Mutating a minibinder against bacterial adenylylsulfate kinase

The target is bacterial adenylylsulfate kinase, an enzyme of sulfate activation, and the binder is a helical protein of 74 residues.

Target sequence: MKIILIMGLPGSGKTTLANEIAPLLNAKRLNADEVRKEANDWDFSKEGRTRQASRMADFAKKLKDDGNYVVADFVCPTPEARNLFPADYIVWVNTIKEGRFDDTNKMFVKPEKFDCQVTTQDAKHWAPIIIKEIK

Starting binder sequence: DDADIPPMTDSEFLAFSRRIYDEEAKESASPEESVHRLFRRLMEEAERNPRLRNFLRYYDFDFLFRRLEVILGV

The two are predicted to dock like this:
Amino acid sequence: MKIILIMGLPGSGKTTLANEIAPLLNAKRLNADEVRKEANDWDFSKEGRTRQASRMADFAKKLKDDGNYVVADFVCPTPEARNLFPADYIVWVNTIKEGRFDDTNKMFVKPEKFDCQVTTQDAKHWAPIIIKEIK
Amino acid sequence: DDADIPPMTDSEFLAFSRRIYDEEAKESASPEESVHRLFRRLMEEAERNPRLRNFLRYYDFDFLFRRLEVILGV
Repeated sequence: MKIILIMGLPGSGKTTLANEIAPLLNAKRLNADEVRKEANDWDFSKEGRTRQASRMADFAKKLKDDGNYVVADFVCPTPEARNLFPADYIVWVNTIKEGRFDDTNKMFVKPEKFDCQVTTQDAKHWAPIIIKEIK
Repeated sequence: DDADIPPMTDSEFLAFSRRIYDEEAKESASPEESVHRLFRRLMEEAERNPRLRNFLRYYDFDFLFRRLEVILGV
């Protein structure tokens, strides 16, 4: 069982890719925005984002320990948050050079380490490639 | 089916968010609390407003917060 992290800018297609991969692995989906909604935690300070990353890590580890593949799609806005998340396989969705807004583009920190770089918005092409490497 | 309903435009979202933020700021002890209340209100409003719901679908909340921070001047 493995935890797959899919990260990228808004509009890159990361959620579409996650939705294509997860059924093929019979994986549990873990979505950072849903976790915030369930926790009712709207603190976006450094401390708040660290708390959110810890919740994501705890949920992912529990689901994996319960015998599931896990597919998570979130931004990981800081190296600290990314390092807290126990990903076994990292997909960097690098399909757009920038999003609609300069301020959010400056916020994104690309991964220094990744296992797959997705370069086109073609989830049906990429999902089998990624599945083959994970299984 | 929400897919057939166009999302709020950026300017509609800005105006909507500014109004809610200003309302919540009146009752908030800090700018941080105002943002917390704004997001809670956005989630409540999205339950009954498919144009807002479809707009929110395009953003991760961390990016949305950064966008709102810039727009609202907080």

The site on the target combines nonpolar loop residues, including Pro10, Trp42, Phe44, Val75, Pro77 and Phe101, with helices bearing Met107 and the charged Asp33, Arg36, Lys37 and Asp103. All structures and outcomes here are computed predictions, not laboratory measurements.

1. Under F65M, predicted binding is better than that of the starting design. In binder helix 4, methionine lies against target Phe44 as phenylalanine did, and its flexibility may allow an easier fit. The pose shifts: binder Tyr59 reaches target Pro10, while salt bridges to target Lys14 and Arg100 disappear. The mutation is kept.

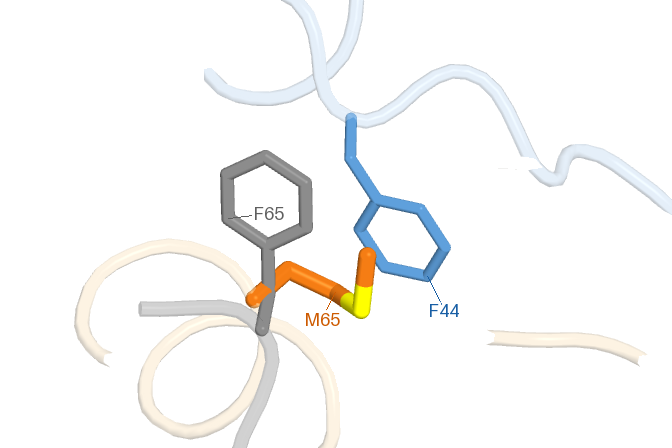
F65M beside target Phe44, with the old side chain in gray, the new one in orange and the target in blue. In every panel, a dashed line is a polar contact in that particular model; the text follows the consensus of the predictions, so the two can differ.

2. Y58D seems to enhance predicted affinity. Tyrosine in binder helix 3 touches target Pro10 and Gly11, and the smaller aspartate retains Pro10. These residues belong to a phosphate-binding type of loop, which may welcome a negative charge, although no new polar bond appears. This becomes the best design so far.

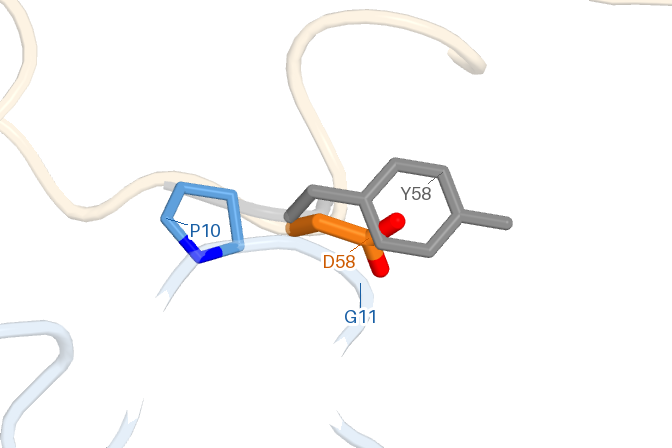
Y58D with target Pro10 and Gly11.

3. Computed affinity after D58K/M65F stands far below that of the best design so far, and the binder cannot be placed reliably. Lysine reverses the charge beside target Pro10, while phenylalanine restores the ring next to target Phe44. Either or both could be responsible, and the pair is dropped.

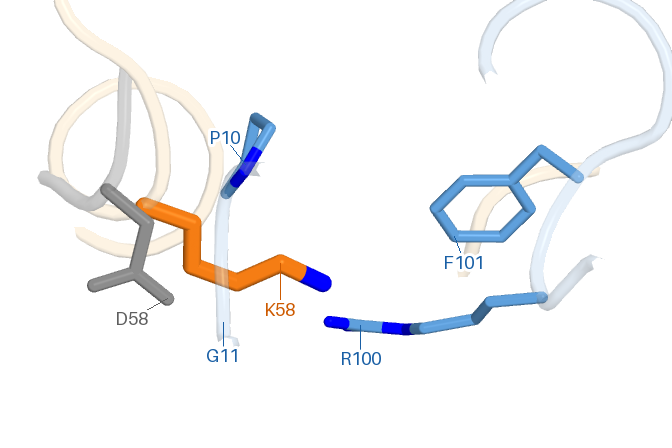
D58K laid onto the earlier design's pose, with target Pro10, Gly11, Arg100 and Phe101.

4. Introducing L14R keeps predicted affinity about the same. Leucine in binder helix 1 has no lasting contact with the target, whereas arginine forms a salt bridge with target Asp103. That aspartate already pairs with binder Arg67, so a second partner may add little. Leucine stays.

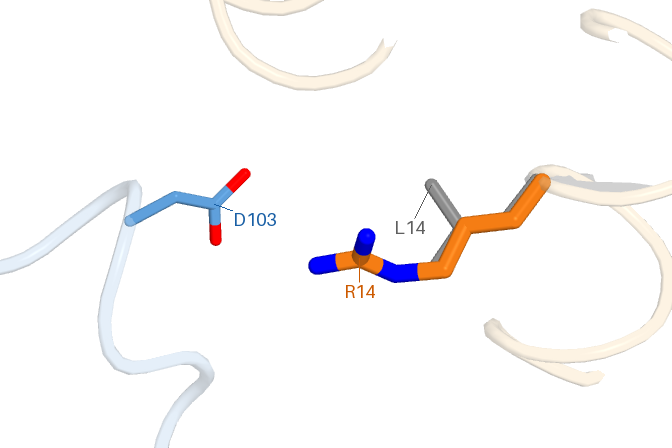
L14R with target Asp103.

5. Should F39I be adopted, the target is expected to be held far more weakly. Phe39 in binder helix 2 spans target Trp42 and Phe44, but isoleucine reaches only Phe44. Binder Phe61 also loses target Lys37 and Trp42, suggesting that the broad ring supports a whole aromatic cluster. Phenylalanine is retained.

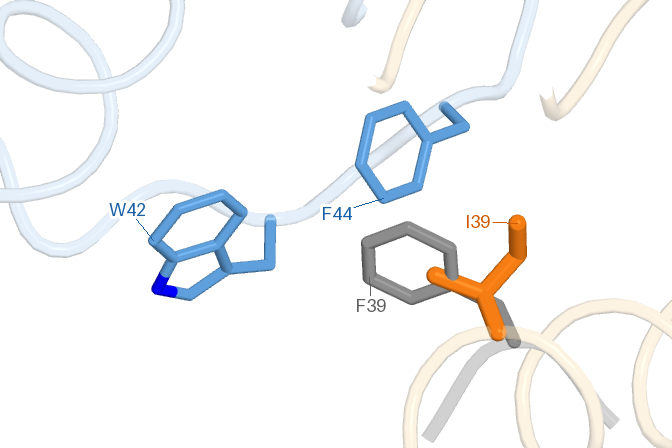
F39I with target Trp42 and Phe44.

6. Under Y59F/M65H, modelled binding is much worse. Without its hydroxyl, binder loop residue 59 touches target Arg100 and Phe101 as well as Pro10. Binder His65 still meets target Phe44, but with a more polar, less flexible side chain, and binder Arg67 loses target Thr104. The two mutations' effects cannot be separated, and neither is kept.

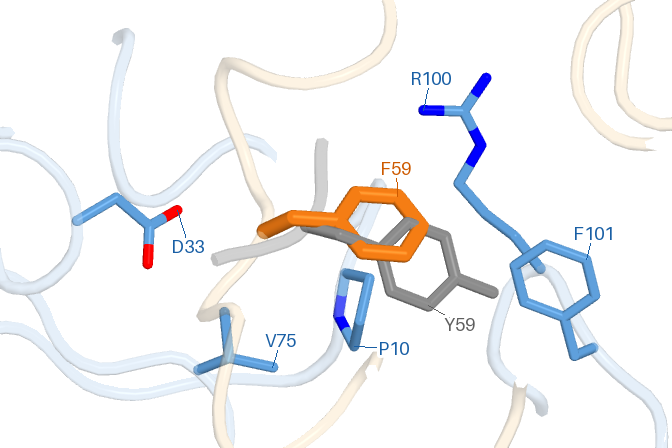
Y59F with target Pro10, Arg100 and Phe101.

7. M65Y seems to diminish predicted affinity sharply. Tyrosine still rests on target Phe44, but along binder helix 4, Phe61 loses target Lys37, and Arg67 loses both target Thr104 and its salt bridge to target Asp103. In this design the bulky ring may unsettle the helix, at a cost that new contacts from binder helix 2 do not repay. Methionine stays.

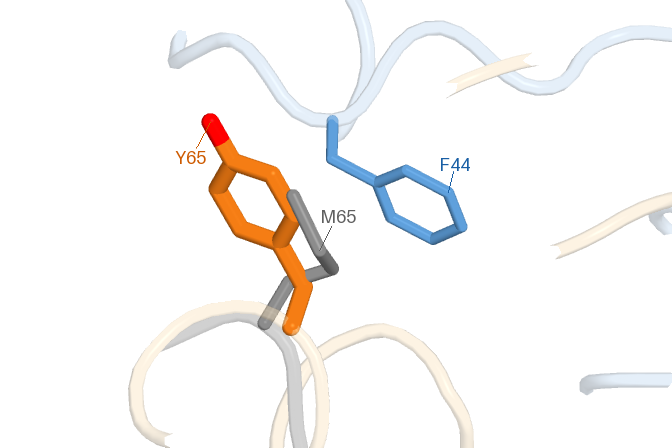
M65Y with target Phe44.

8. Predicted affinity after D62T falls far below that of the best design so far, with no dependable pose. Asp62 in binder helix 4 forms a salt bridge with target Arg36 and touches target Phe44. Neutral, branched threonine cannot supply the charge, a likely reason for the loss. The mutation is set aside.

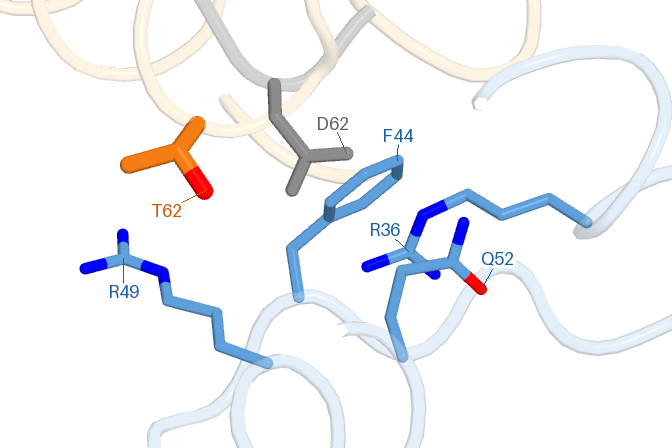
D62T with target Arg36, Phe44, Arg49 and Gln52.

9. Introducing F61D greatly lowers computed affinity and leaves the binder's placement uncertain. Phe61 in binder helix 4 nestles among target Asp33, Lys37, Trp42 and Phe44, with a backbone hydrogen bond to Asp33. Aspartate removes the ring and would bring a like charge near target Asp33, both probably costly. Phenylalanine remains.

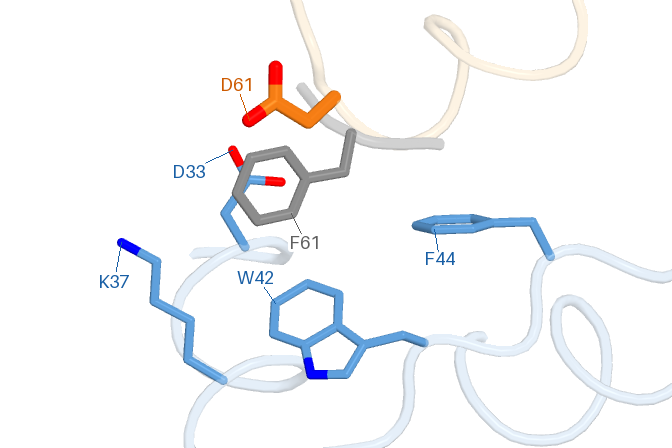
F61D laid onto the earlier design's pose, with target Asp33, Lys37, Trp42 and Phe44.

10. Should R40F/R66M be adopted, the target is predicted to be held more tightly. In binder helix 2, an arginine with no stable partner becomes a phenylalanine lying against target Trp42. In binder helix 4, Met66 gives up arginine's hydrogen bond to the target Cys76 backbone and its contact with Thr78, keeps target Met107, and gains Arg49 and Pro77. Added nonpolar packing at either position could explain the gain, and both mutations are carried forward.

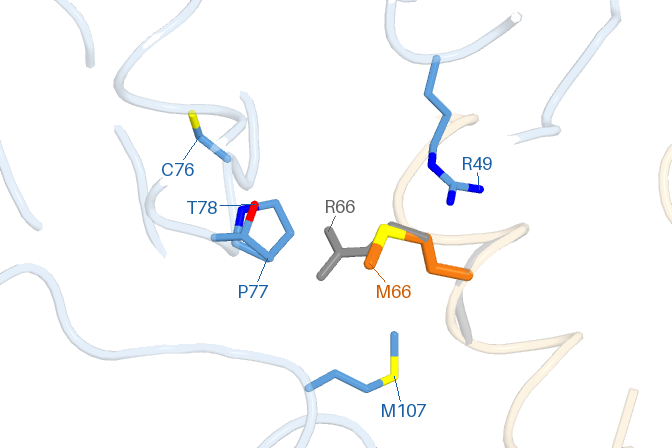
R66M with target Arg49, Cys76, Pro77, Thr78 and Met107.

11. Under D62Q/R67L, predicted binding is far worse. Binder Gln62 makes a hydrogen bond to target Arg36 in place of a salt bridge. Binder Leu67 touches target Phe101 and Thr104 but loses Met107 and the salt bridge to Asp103. Removing two charge pairs from helix 4 probably outweighs the new contacts, though each mutation's share is unknown. Both are discarded.

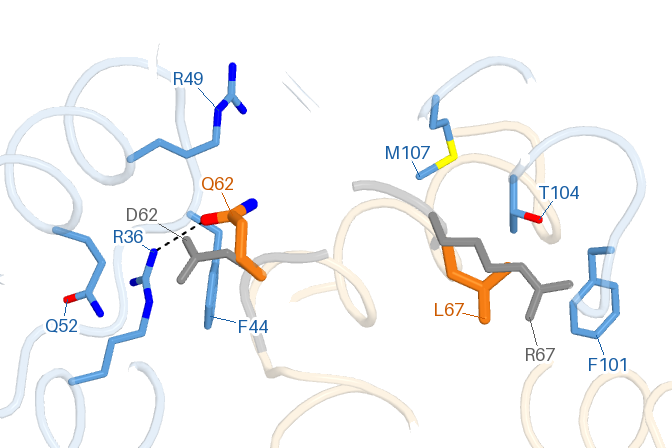
D62Q/R67L with target Arg36, Phe44, Arg49, Phe101, Thr104 and Met107.

12. M65Y, now made in the design carrying R40F/R66M, seems to leave modelled affinity about intact. Tyrosine again takes methionine's place against target Phe44, but this time no other contacts are lost. The added packing may steady the binder enough to accommodate the ring, a reminder that a mutation's effect depends on the rest of the sequence. Methionine is retained.

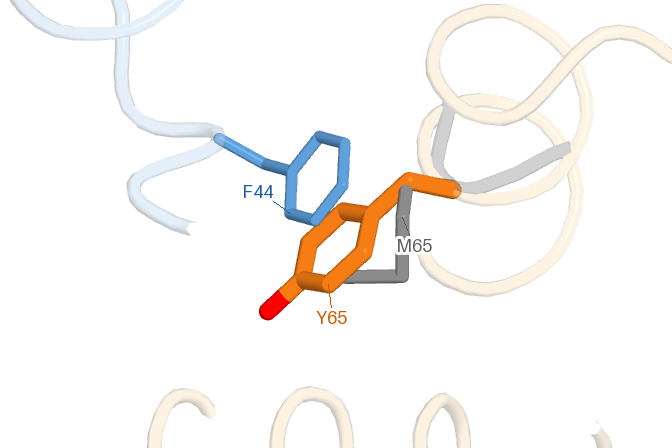
M65Y beside target Phe44.

13. Expected affinity after Y59V stands far below that of the best design so far. Tyrosine in the binder loop sits against target Pro10, whereas valine only grazes target Pro10, Asp33 and Val75. Binder Asp58 loses target Pro10 and Gly11, and binder Asp10 and Asp60 approach like charges on the target. A large side chain may be needed to seat this loop, and tyrosine stays.

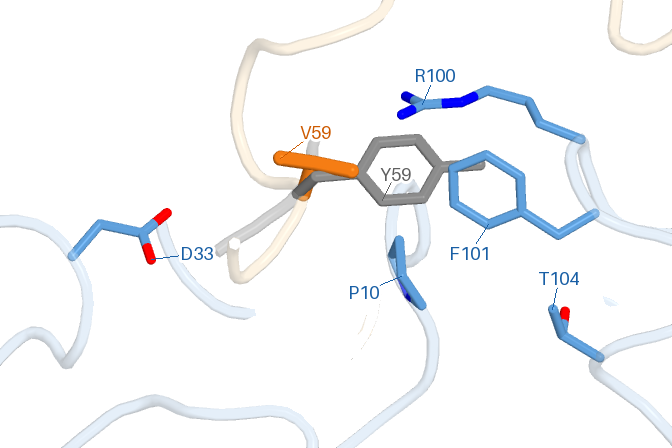
Y59V with target Pro10, Asp33 and Phe101.

14. Introducing L14R/R57A keeps computed affinity roughly level. Binder Arg14 again pairs with target Asp103, while position 57 in binder helix 3 makes no consistent contact as either arginine or alanine. As in trial 4, an extra salt bridge comes with no evident benefit. Neither mutation is adopted.

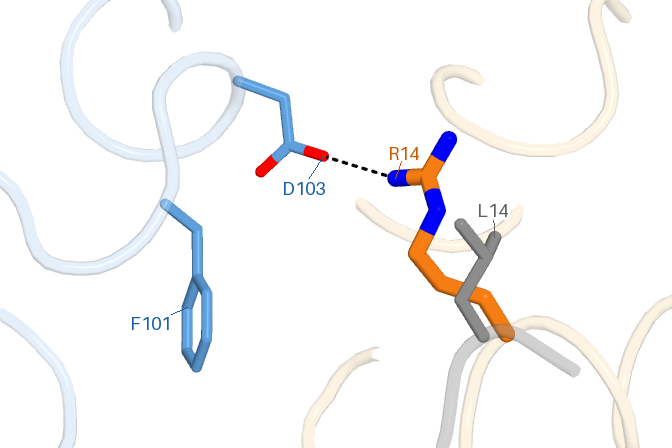
L14R with target Phe101 and Asp103.

15. With L14G, the target is expected to be held more weakly. Neither residue engages the target steadily, and binder Asp58 even gains a backbone hydrogen bond to target Lys14, so the contacts do not explain the decline. Glycine may destabilize binder helix 1. Leucine remains.

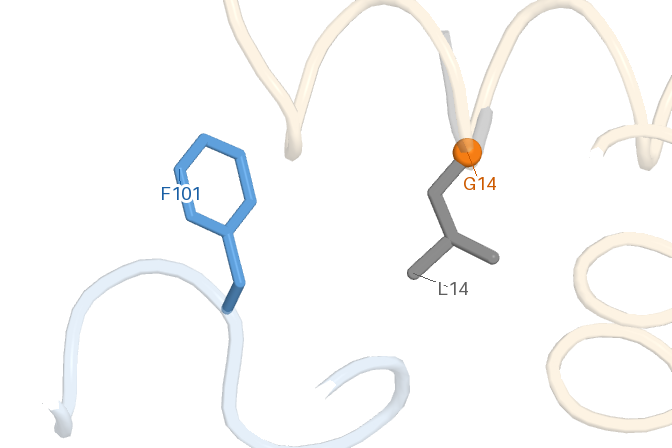
L14G with target Phe101.

16. Under H36F, predicted binding is worse. His36 in binder helix 2 forms a hydrogen bond with the backbone of target Trp42, while phenylalanine can only lean against that residue. The polar bond seems to be worth more, even though binder Asp58 gains one to the target Gly11 backbone. Histidine is kept.

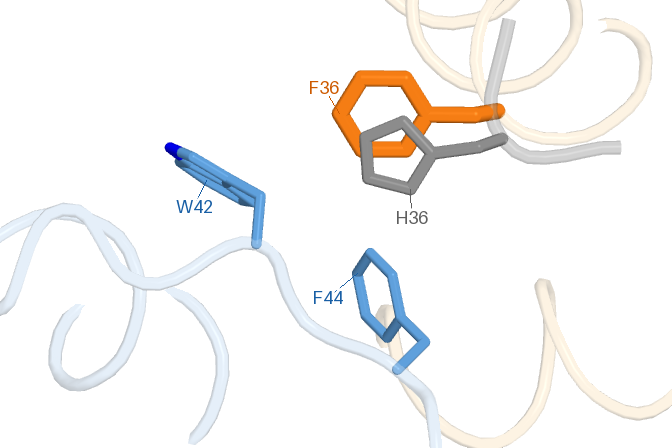
H36F with target Trp42 and Phe44.

The best design overall is that of trial 10. It carries R40F/Y58D/F65M/R66M and is predicted to bind far better than the starting design.

Final binder sequence: DDADIPPMTDSEFLAFSRRIYDEEAKESASPEESVHRLFFRLMEEAERNPRLRNFLRDYDFDFLMMRLEVILGV

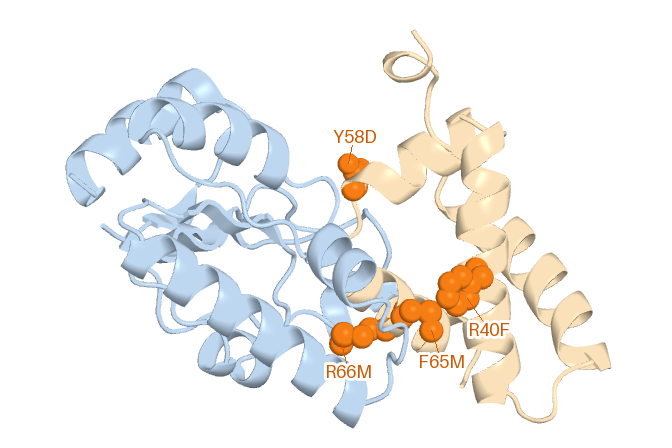
The final complex, with the target in pale blue, the binder in pale orange and the side chains that differ from the start as orange spheres.

The predictions favor a binder that gathers aromatic rings around target Trp42 and Phe44. Binder Phe39 and Phe61 are central, with His36 supplying a hydrogen bond to the target backbone. Binder Phe40 and Met66 are favored as a pair, and methionine is the most dependable choice at binder position 65, where tolerance of tyrosine depends on context. Beside target Pro10, the preferred binder residues are aspartate at 58 and a large ring, tyrosine, at 59.

Around this packing, the predictions favor matched charges: binder Asp62 facing target Arg36 and, on the evidence of a double mutation only, binder Arg67 facing target Asp103. They argue against shrinking the key aromatics, putting a charge at binder position 61, neutralizing those salt bridges, or placing glycine at position 14 of the binder's first helix.